Designing a minibinder for a helix-turn-helix type 11 domain-containing protein

Target sequence: MAEKLTKDTLAAITQEVVKIEAMKGKERKRERRSWKLRNTTLLLKKYQMLREHCEGVIPKLTEYENSIFDPEELNLESLMKYKARTKEMLDYFDLMFSSYCQYCHNQGPMAERRFNIIRQLYVFENSNENKSKNDLAAFYNIDSRTVDRDIKKASEELSIFLFGIDSLDDLSHVLFLS

Starting binder: MTEIEKAILFYAMIELFLYAFAGDEEKAKKAEKRLKKILKKLRRRHRRRGGDDDDDEFDDLLDLLDDD

Predicted complex (target, then binder):
């Protein structure tokens, strides 16, 4: 009785440990998917700002000292070293966005519409040419809820293209081989 | 937003994306925290100025970053 209960107790504890390990794996996958979508959405929303400032003049540190922000909090001096890597990052985005374009073309007209909605809303080379959600709803003859669903689906798919490739080594292979 | 404020936001976002694309999750999370602090400061400054349109943009971005 006591030995059987001890064995049964150990088996139950082992099963709970296995279950906890499986749940941790599932939770980490959900957190990574959410993180990918969040960063993709942010990048899309700010793509034009990033492009406009990519090759811009780096402000002097004294200009930041006259602002409302603490330069130490922002770590601005180390960030100024990243200008060339910023261009590489934006070139990577353009490559993945083009790959996503081809994927959507191969999937059919509904996927092509979703791609063209995020392209026209966020990614036009000239920011003065970016369309509004209302413009796109009218152009495709769809309601605003459908535009929002297309944006969400496209952002989720693009996030796999952008963040499904995990390392700088993979990025270097793409840039070197192309 | 002023041009200085735009530049500050630009560098905070670049830091985040460079670490995110490199797969450095720890540094990306730190960069996200810094970006949130910057957005909260910008929102507070624009609330004092009475800029309702800018407040909506900052709220949207902060909600996006807080959906963890």
């Amino acid at each position: 009785m006591a030995e059987k209960l001890t064995k049964d107790t150990l088996a139950a504890i082992t099963q709970e440990v296995v279950k906890i390990e499986a749940m941790k794996g599932k939770e980490r996958k959900r957190e990574r998917r959410s993180w990918k979508l969040r960063n993709t959405t942010l990048l899309l929303k700010k793509y034009q700002m990033l492009r406009e400032h990519c090759e811009g003049v780096i402000p002097k540190l004294t200009e930041y000292e006259n602002s409302i922000f603490d330069p130490e909090e922002l770590n601005l001096e180390s960030l100024m070293k990243y200008k060339a890597r910023t261009k590489e990052m934006l070139d990577y985005f353009d490559l993945m966005f083009s790959s996503y374009c081809q994927y959507c073309h191969n999937q059919g007209p509904m996927a092509e519409r979703r791609f063209n909605i995020i392209r026209q809303l966020y990614v036009f080379e000239n920011s003065n040419e970016n369309k509004s959600k209302n413009d796109l709803a009218a152009f495709y003859n769809i309601d605003s809820r459908t535009v929002d669903r297309d944006i969400k689906k496209a952002s989720e798919e693009l996030s796999i293209f952008l963040f499904g490739i995990d390392s700088l080594d993979d990025l270097s292979h793409v840039l070197f081989l192309s | 937003m002023t041009e200085i404020e735009k530049a500050i936001l630009f560098y905070a976002m670049i830091e985040l994306f460079l670490y995110a694309f490199a797969g450095d999750e720890e540094k990306a999370k730190k960069a996200e925290k810094r970006l949130k602090k910057i957005l909260k400061k910008l929102r507070r400054r624009h609330r004092r100025r009475g800029g309702d349109d800018d407040d909506d943009e900052f709220d949207d971005l902060l909600d996006l970053l807080d959906d963890d």

All structures and binding outcomes here come from prediction rather than measurement.

Trial 1. I14W changes a residue in the binder's first helix that lies against target L50 and T86. The mutant is expected to be a weaker binder than the starting design. It cannot be placed on the target reliably, perhaps because tryptophan's rigid double ring is too bulky here.

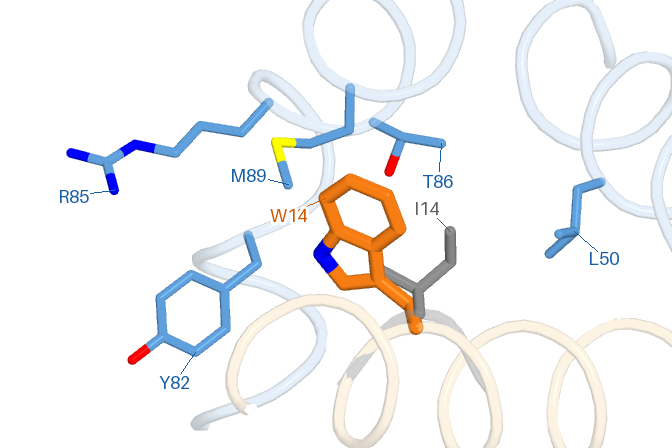
I14W near target L50, T86 and M89, with the old side chain gray, the new one orange and target residues blue. Here and below, any dashes link polar atoms that lie close in one sampled model; some don't hold up in repeat predictions, and the text doesn't count them.

Trial 2. Binder F17, one turn further along, contacts target N39, L42, L43, L50 and M89. With F17Q, the expectation is a weaker binder. No trustworthy complex emerges, and a polar amide is probably a poor substitute for a ring among these mostly hydrophobic neighbors.

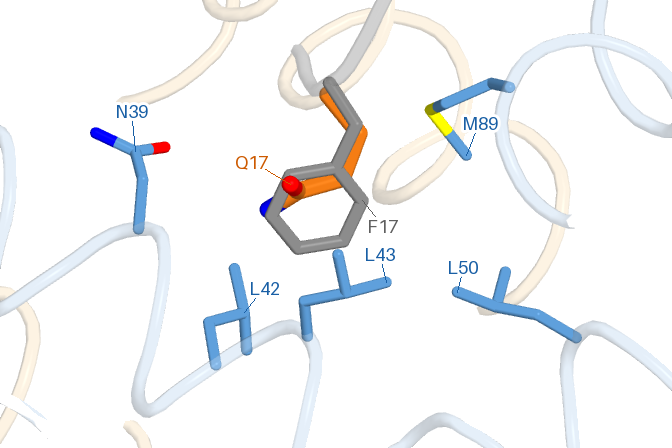
F17Q with target N39, L42, L43, L50 and M89.

Trial 3. K37N replaces a lysine in the binder's second helix that only grazes target E73. Predicted binding is about the same, so the starting design stays. The asparagine makes no lasting contact, and binder Y11 loses touch with target Y64. The lysine apparently contributes little.

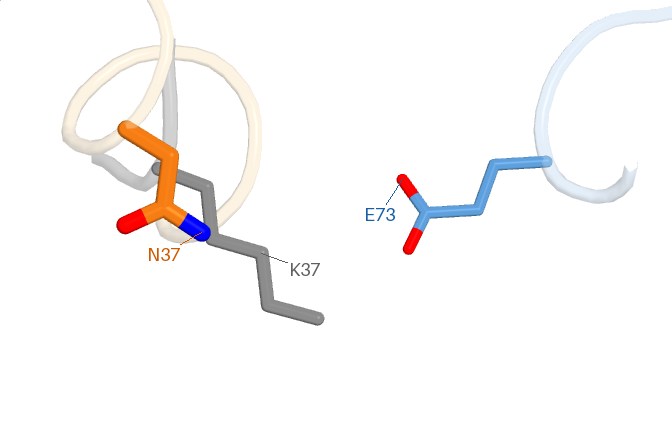
K37N beside target E73.

Trial 4. E57, in the binder's third helix, forms a salt bridge with target K46, and the mutation is E57L. A weaker binder is expected. Its placement is uncertain, so contacts cannot explain the result, though a branched, uncharged side chain may sit poorly beside this lysine.

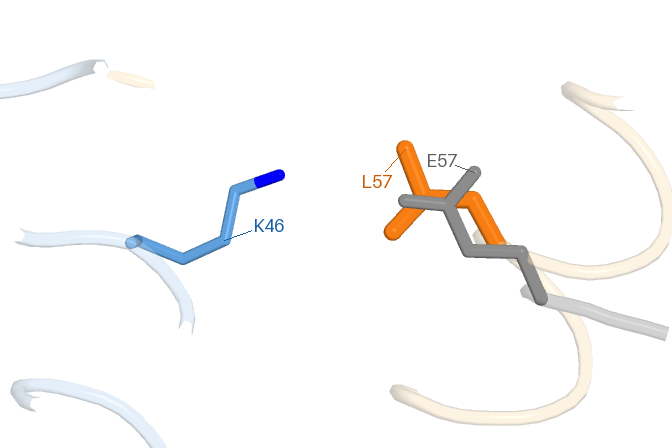
E57L beside target K46.

Trial 5. R45Y alters a residue in the binder's second helix that rests against I68, in a target loop. This design is expected to be a stronger binder and becomes the current lead. The tyrosine still meets I68, and its ring plausibly covers that hydrophobic side chain better than a charged arginine does. Elsewhere, binder A28 reaches target W35, while binder Y11 leaves target Y64.

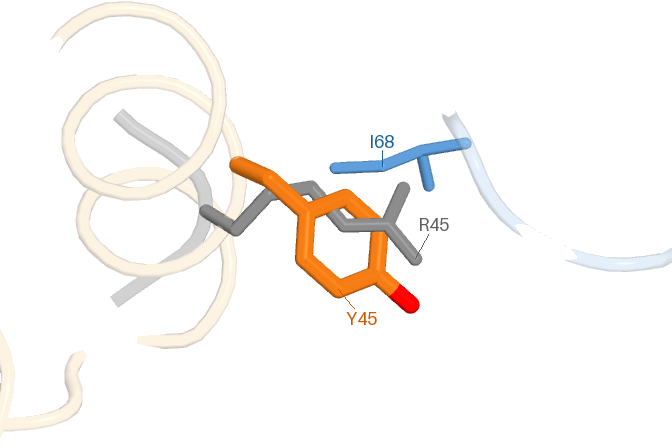
R45Y against target I68.

Trial 6. Binder L61, in the third helix, lightly brushes target L42 and K46. L61I is expected to be a weaker binder than the current lead. The isoleucine sits more firmly against both residues, but binder L65 loses target R38. That loss may outweigh the local gain, although the contacts do not settle it.

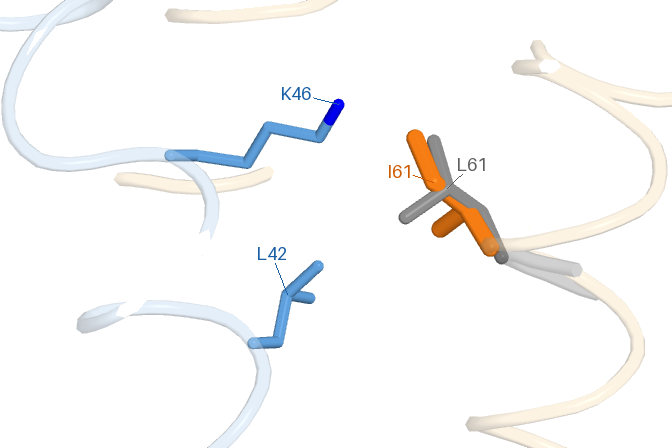
L61I with target L42 and K46.

Trial 7. F10Q replaces a ring in the binder's first helix that touches target M49, L50, H53 and T86. The prediction is a much weaker binder, with no dependable placement on the target. As at position 17, glutamine probably cannot supply the broad nonpolar surface this patch needs.

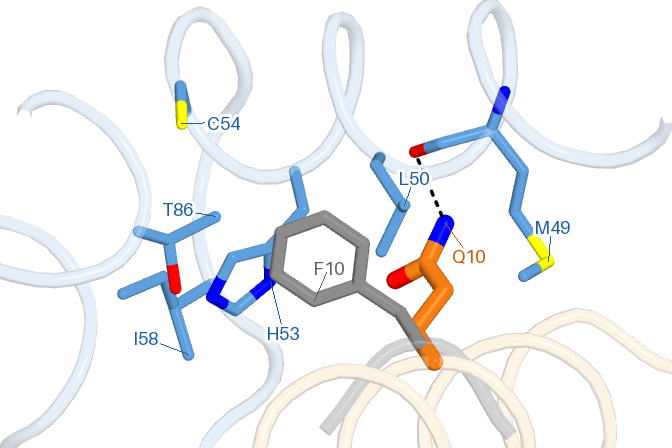
F10Q among target M49, L50, H53 and T86.

Trial 8. I4V/L18M/A20G all fall in the binder's first helix. I4 contacts target P59, E63 and Y64; L18 contacts target Y82, R85 and M89; and A20 contacts target W35 and F163. The combination is expected to be a much stronger binder and becomes the current lead. V4 keeps the same partners, M18 lies against M89, and G20 only skims W35 and F163. Binder E32 gains a hydrogen bond to W35, while binder L65 and D68 lose target R38. Smaller or more flexible side chains may let the helix settle better, but no single mutation can take the credit.

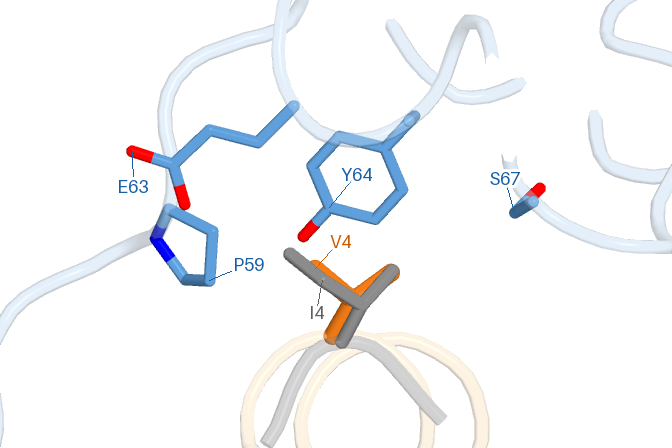
I4V, one of this trial's mutations, with target P59, E63, Y64 and S67.

Trial 9. G20L puts a side chain where the binder's glycine has only slight contact with target W35 and F163. The result is expected to be a weaker binder. Leucine touches both and also target N39, and binder E25 and K29 reach W35, but binder L16 loses N39. The added bulk may crowd this spot despite the new contacts.

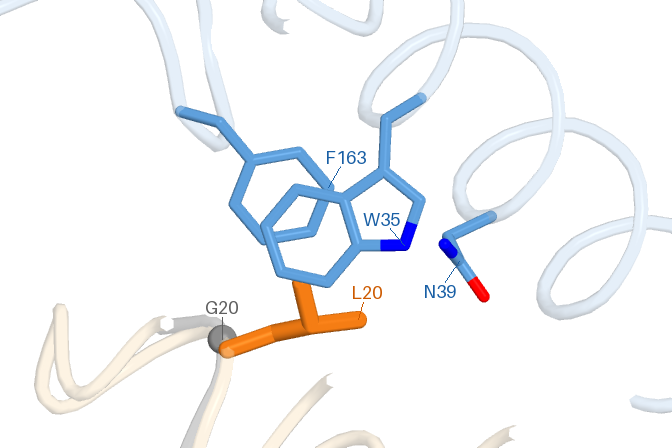
G20L with target W35, N39 and F163.

Trial 10. A12L enlarges a residue in the binder's first helix that has no consistent target partner. Expected binding is essentially unchanged, and the mutation is dropped. Although binder E5 now touches target F69, the leucine finds no partner either, which likely explains the indifference.

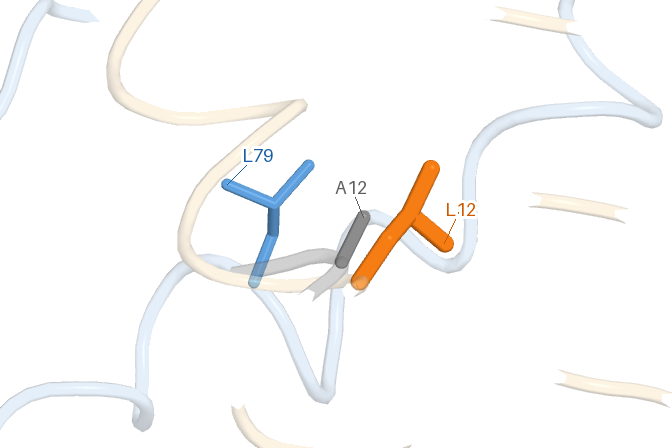
A12L with target L79.

Trial 11. I14M returns to binder position 14, now in contact with target L50, T86 and M89. It is expected to be a comparable binder, so isoleucine stays. Methionine keeps those partners, while binder M13 gains L50 and binder F10 loses target M49. A flexible hydrophobic chain seems to fit where tryptophan does not.

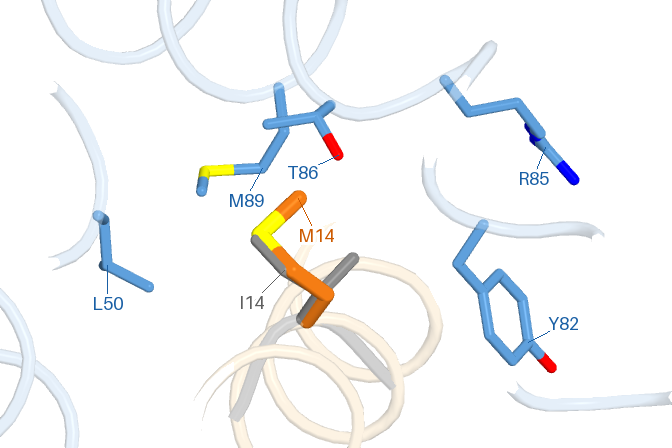
I14M with target L50, T86 and M89.

Trial 12. L61I is tried again, on a design that now carries I4V/L18M/A20G and in which binder L61 leans on target K46. This time a stronger binder is expected, and it becomes the current lead. Isoleucine touches both target L42 and K46, and binder E57 adds side-chain packing with K46. The L65 contact lost in trial 6 is already absent, so the local gain may now come without that cost. A mutation's effect can depend on the rest of the design.

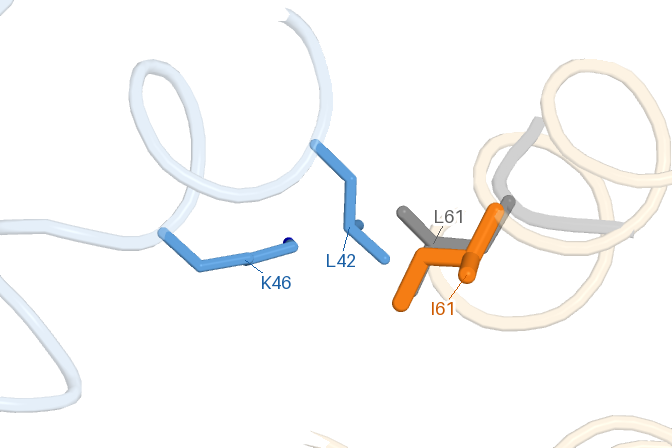
L61I beside target L42 and K46.

Trial 13. Binder E3, near the start of the first helix, makes glancing contact with target H53, V57 and P59. E3Y is expected to bind about as well as the current lead and is not kept. Tyrosine lies against V57 and P59 and hydrogen-bonds to the V57 backbone, but binder E57 loses its packing with target K46. The changes may offset each other.

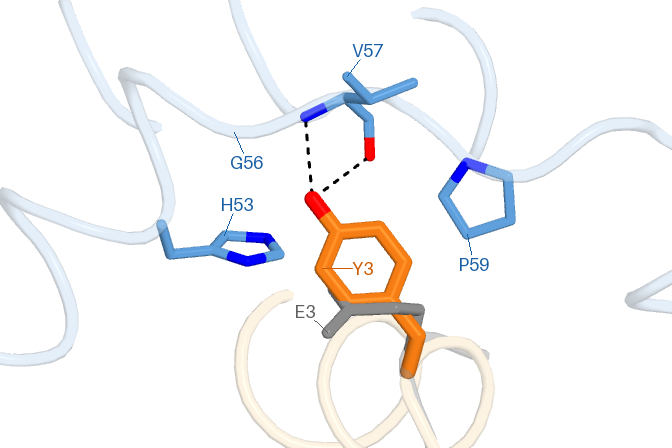
E3Y with target H53, V57 and P59.

Trial 14. E57M replaces the binder glutamate that now lies along target K46 and M49 and forms a salt bridge with K46. Predicted binding holds level, and glutamate stays. Methionine retains both neighbors without the charge, while binder M13 shifts from K46 to target L42. The salt bridge therefore looks dispensable. A long, unbranched chain may matter more, which would fit the leucine result in trial 4, although that was a different background.

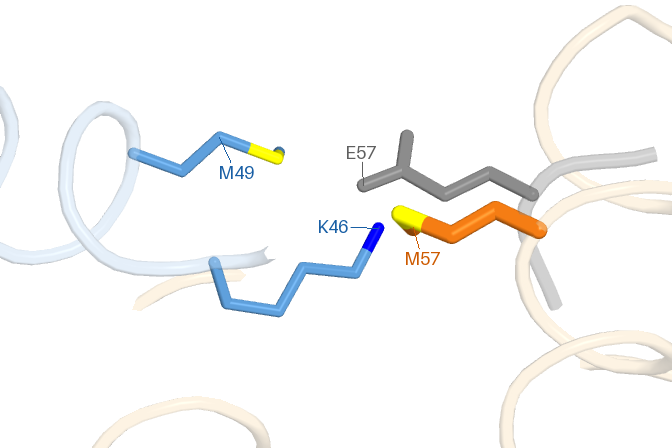
E57M with target K46 and M49.

Trial 15. F21W enlarges a ring in the binder's first helix that nestles among target L43, M89, Y92, L162 and F163. A much weaker binder is expected. Tryptophan keeps M89, Y92 and F163 but loses L43 and L162, and binder M18 loses target E88. The larger ring probably cannot seat fully in this hydrophobic pocket.

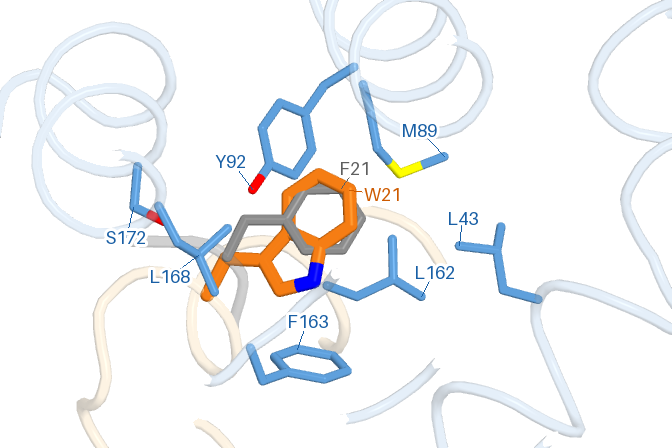
F21W among target L43, M89, Y92, L162 and F163.

Trial 16. In E3K/I38V/D67A, binder E3 grazes target H53, V57 and P59, I38 in the second helix touches target F69, and the loop residue D67 grazes target S34 and R38. The expected binding is much the same, and none of these mutations is carried forward. K3 rests on P59, V38 keeps F69, and the A67 backbone hydrogen-bonds to R38. Binder E25 gains target R32, but binder E32 loses its salt bridge with R38. Individual effects could be small or could cancel.

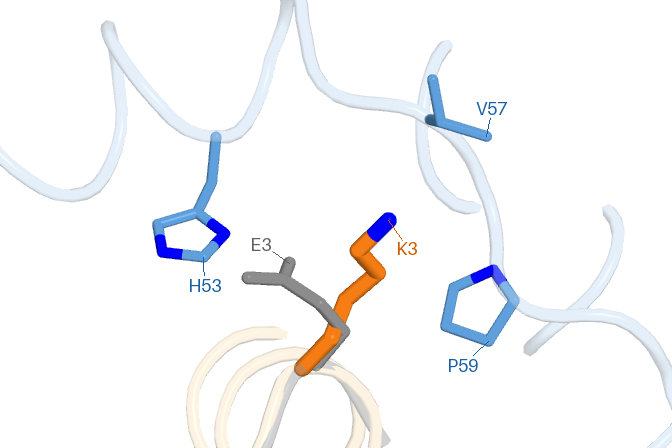
E3K, one of this trial's mutations, with target H53, V57 and P59.

Trial 17. D67A alone removes the binder aspartate at the edge of target S34 and R38. It is expected to be neither a stronger nor a weaker binder, so the current lead stands. Again the backbone hydrogen bond to R38 appears and binder E32 loses its salt bridge, suggesting an even trade.

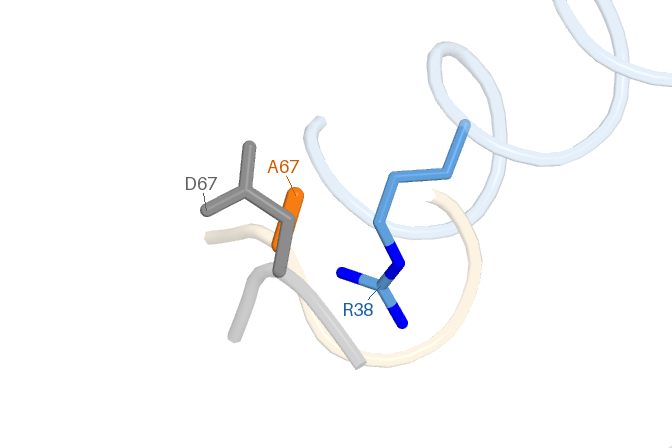
D67A beside target R38.

Trial 18. I14F/M18R/K41E spans the binder's first two helices. I14 touches target L50, R85, T86 and M89, and M18 touches target E88 and M89. K41 lies against target I68, F69 and E73, with a hydrogen bond to the I68 backbone and a salt bridge to E73. This design is expected to be a much weaker binder. F14 gains target Y82 but loses L50 and M89, R18 sits near the like-charged R85, and E41 keeps only I68. Binder Y11 also loses R85, while binder M13 gains target L42. Ring bulk, charge repulsion and the lost salt bridge are all plausible causes that this trial cannot separate.

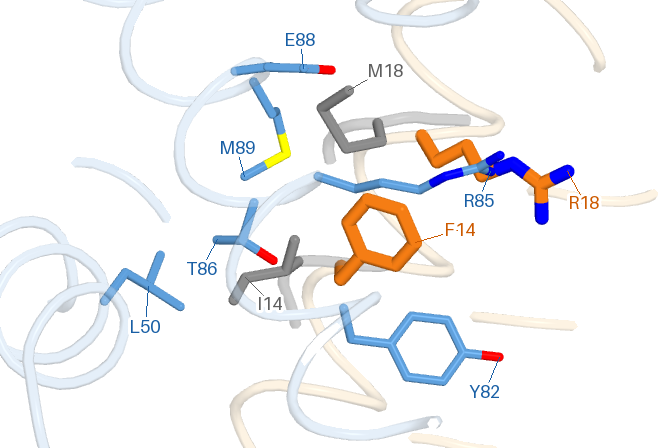
I14F and M18R with target L50, Y82, R85, T86, E88 and M89.

The best design overall comes from trial 12 and carries I4V/L18M/A20G/R45Y/L61I. It is expected to be a much stronger binder than the start, and its interface is modelled with confidence.

Final binder: MTEVEKAILFYAMIELFMYGFAGDEEKAKKAEKRLKKILKKLRRYHRRRGGDDDDDEFDDILDLLDDD

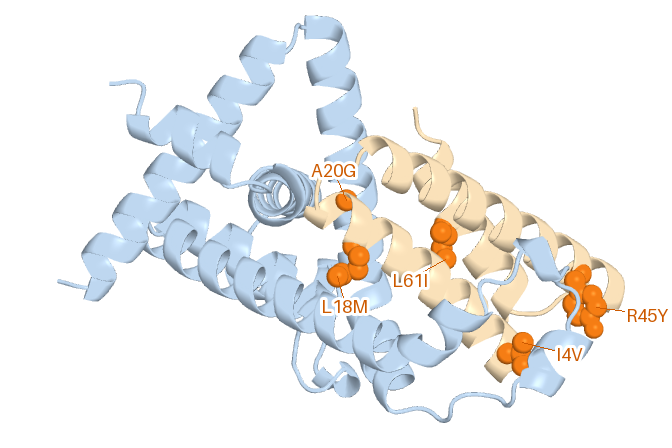
The final complex, with the target pale blue, the binder pale orange and side chains that differ from the start as orange spheres.

For this target, the predictions favor a hydrophobic face on the binder's first helix, sized to fit. Binder F10 covers target M49, L50 and H53, F17 meets target L42, L43 and M89, and F21 fills the pocket bounded by target Y92, L162 and F163. Position 14 suits isoleucine or methionine, and position 20 does better with glycine than leucine. V4, M18 and G20 are favored as a set.

On the binder's second helix, the predictions favor tyrosine at 45 against target I68, with K41 beside target E73 in the best design. On the third, they favor a long, unbranched side chain at 57 along target K46, and isoleucine at 61 once V4, M18 and G20 are present. Binder positions 3, 12, 37 and 67 tolerate the changes tried but offer no predicted gain. The modelled results argue against glutamine at 10 or 17, tryptophan at 14 or 21, leucine at 20 or 57, and the combination I14F/M18R/K41E.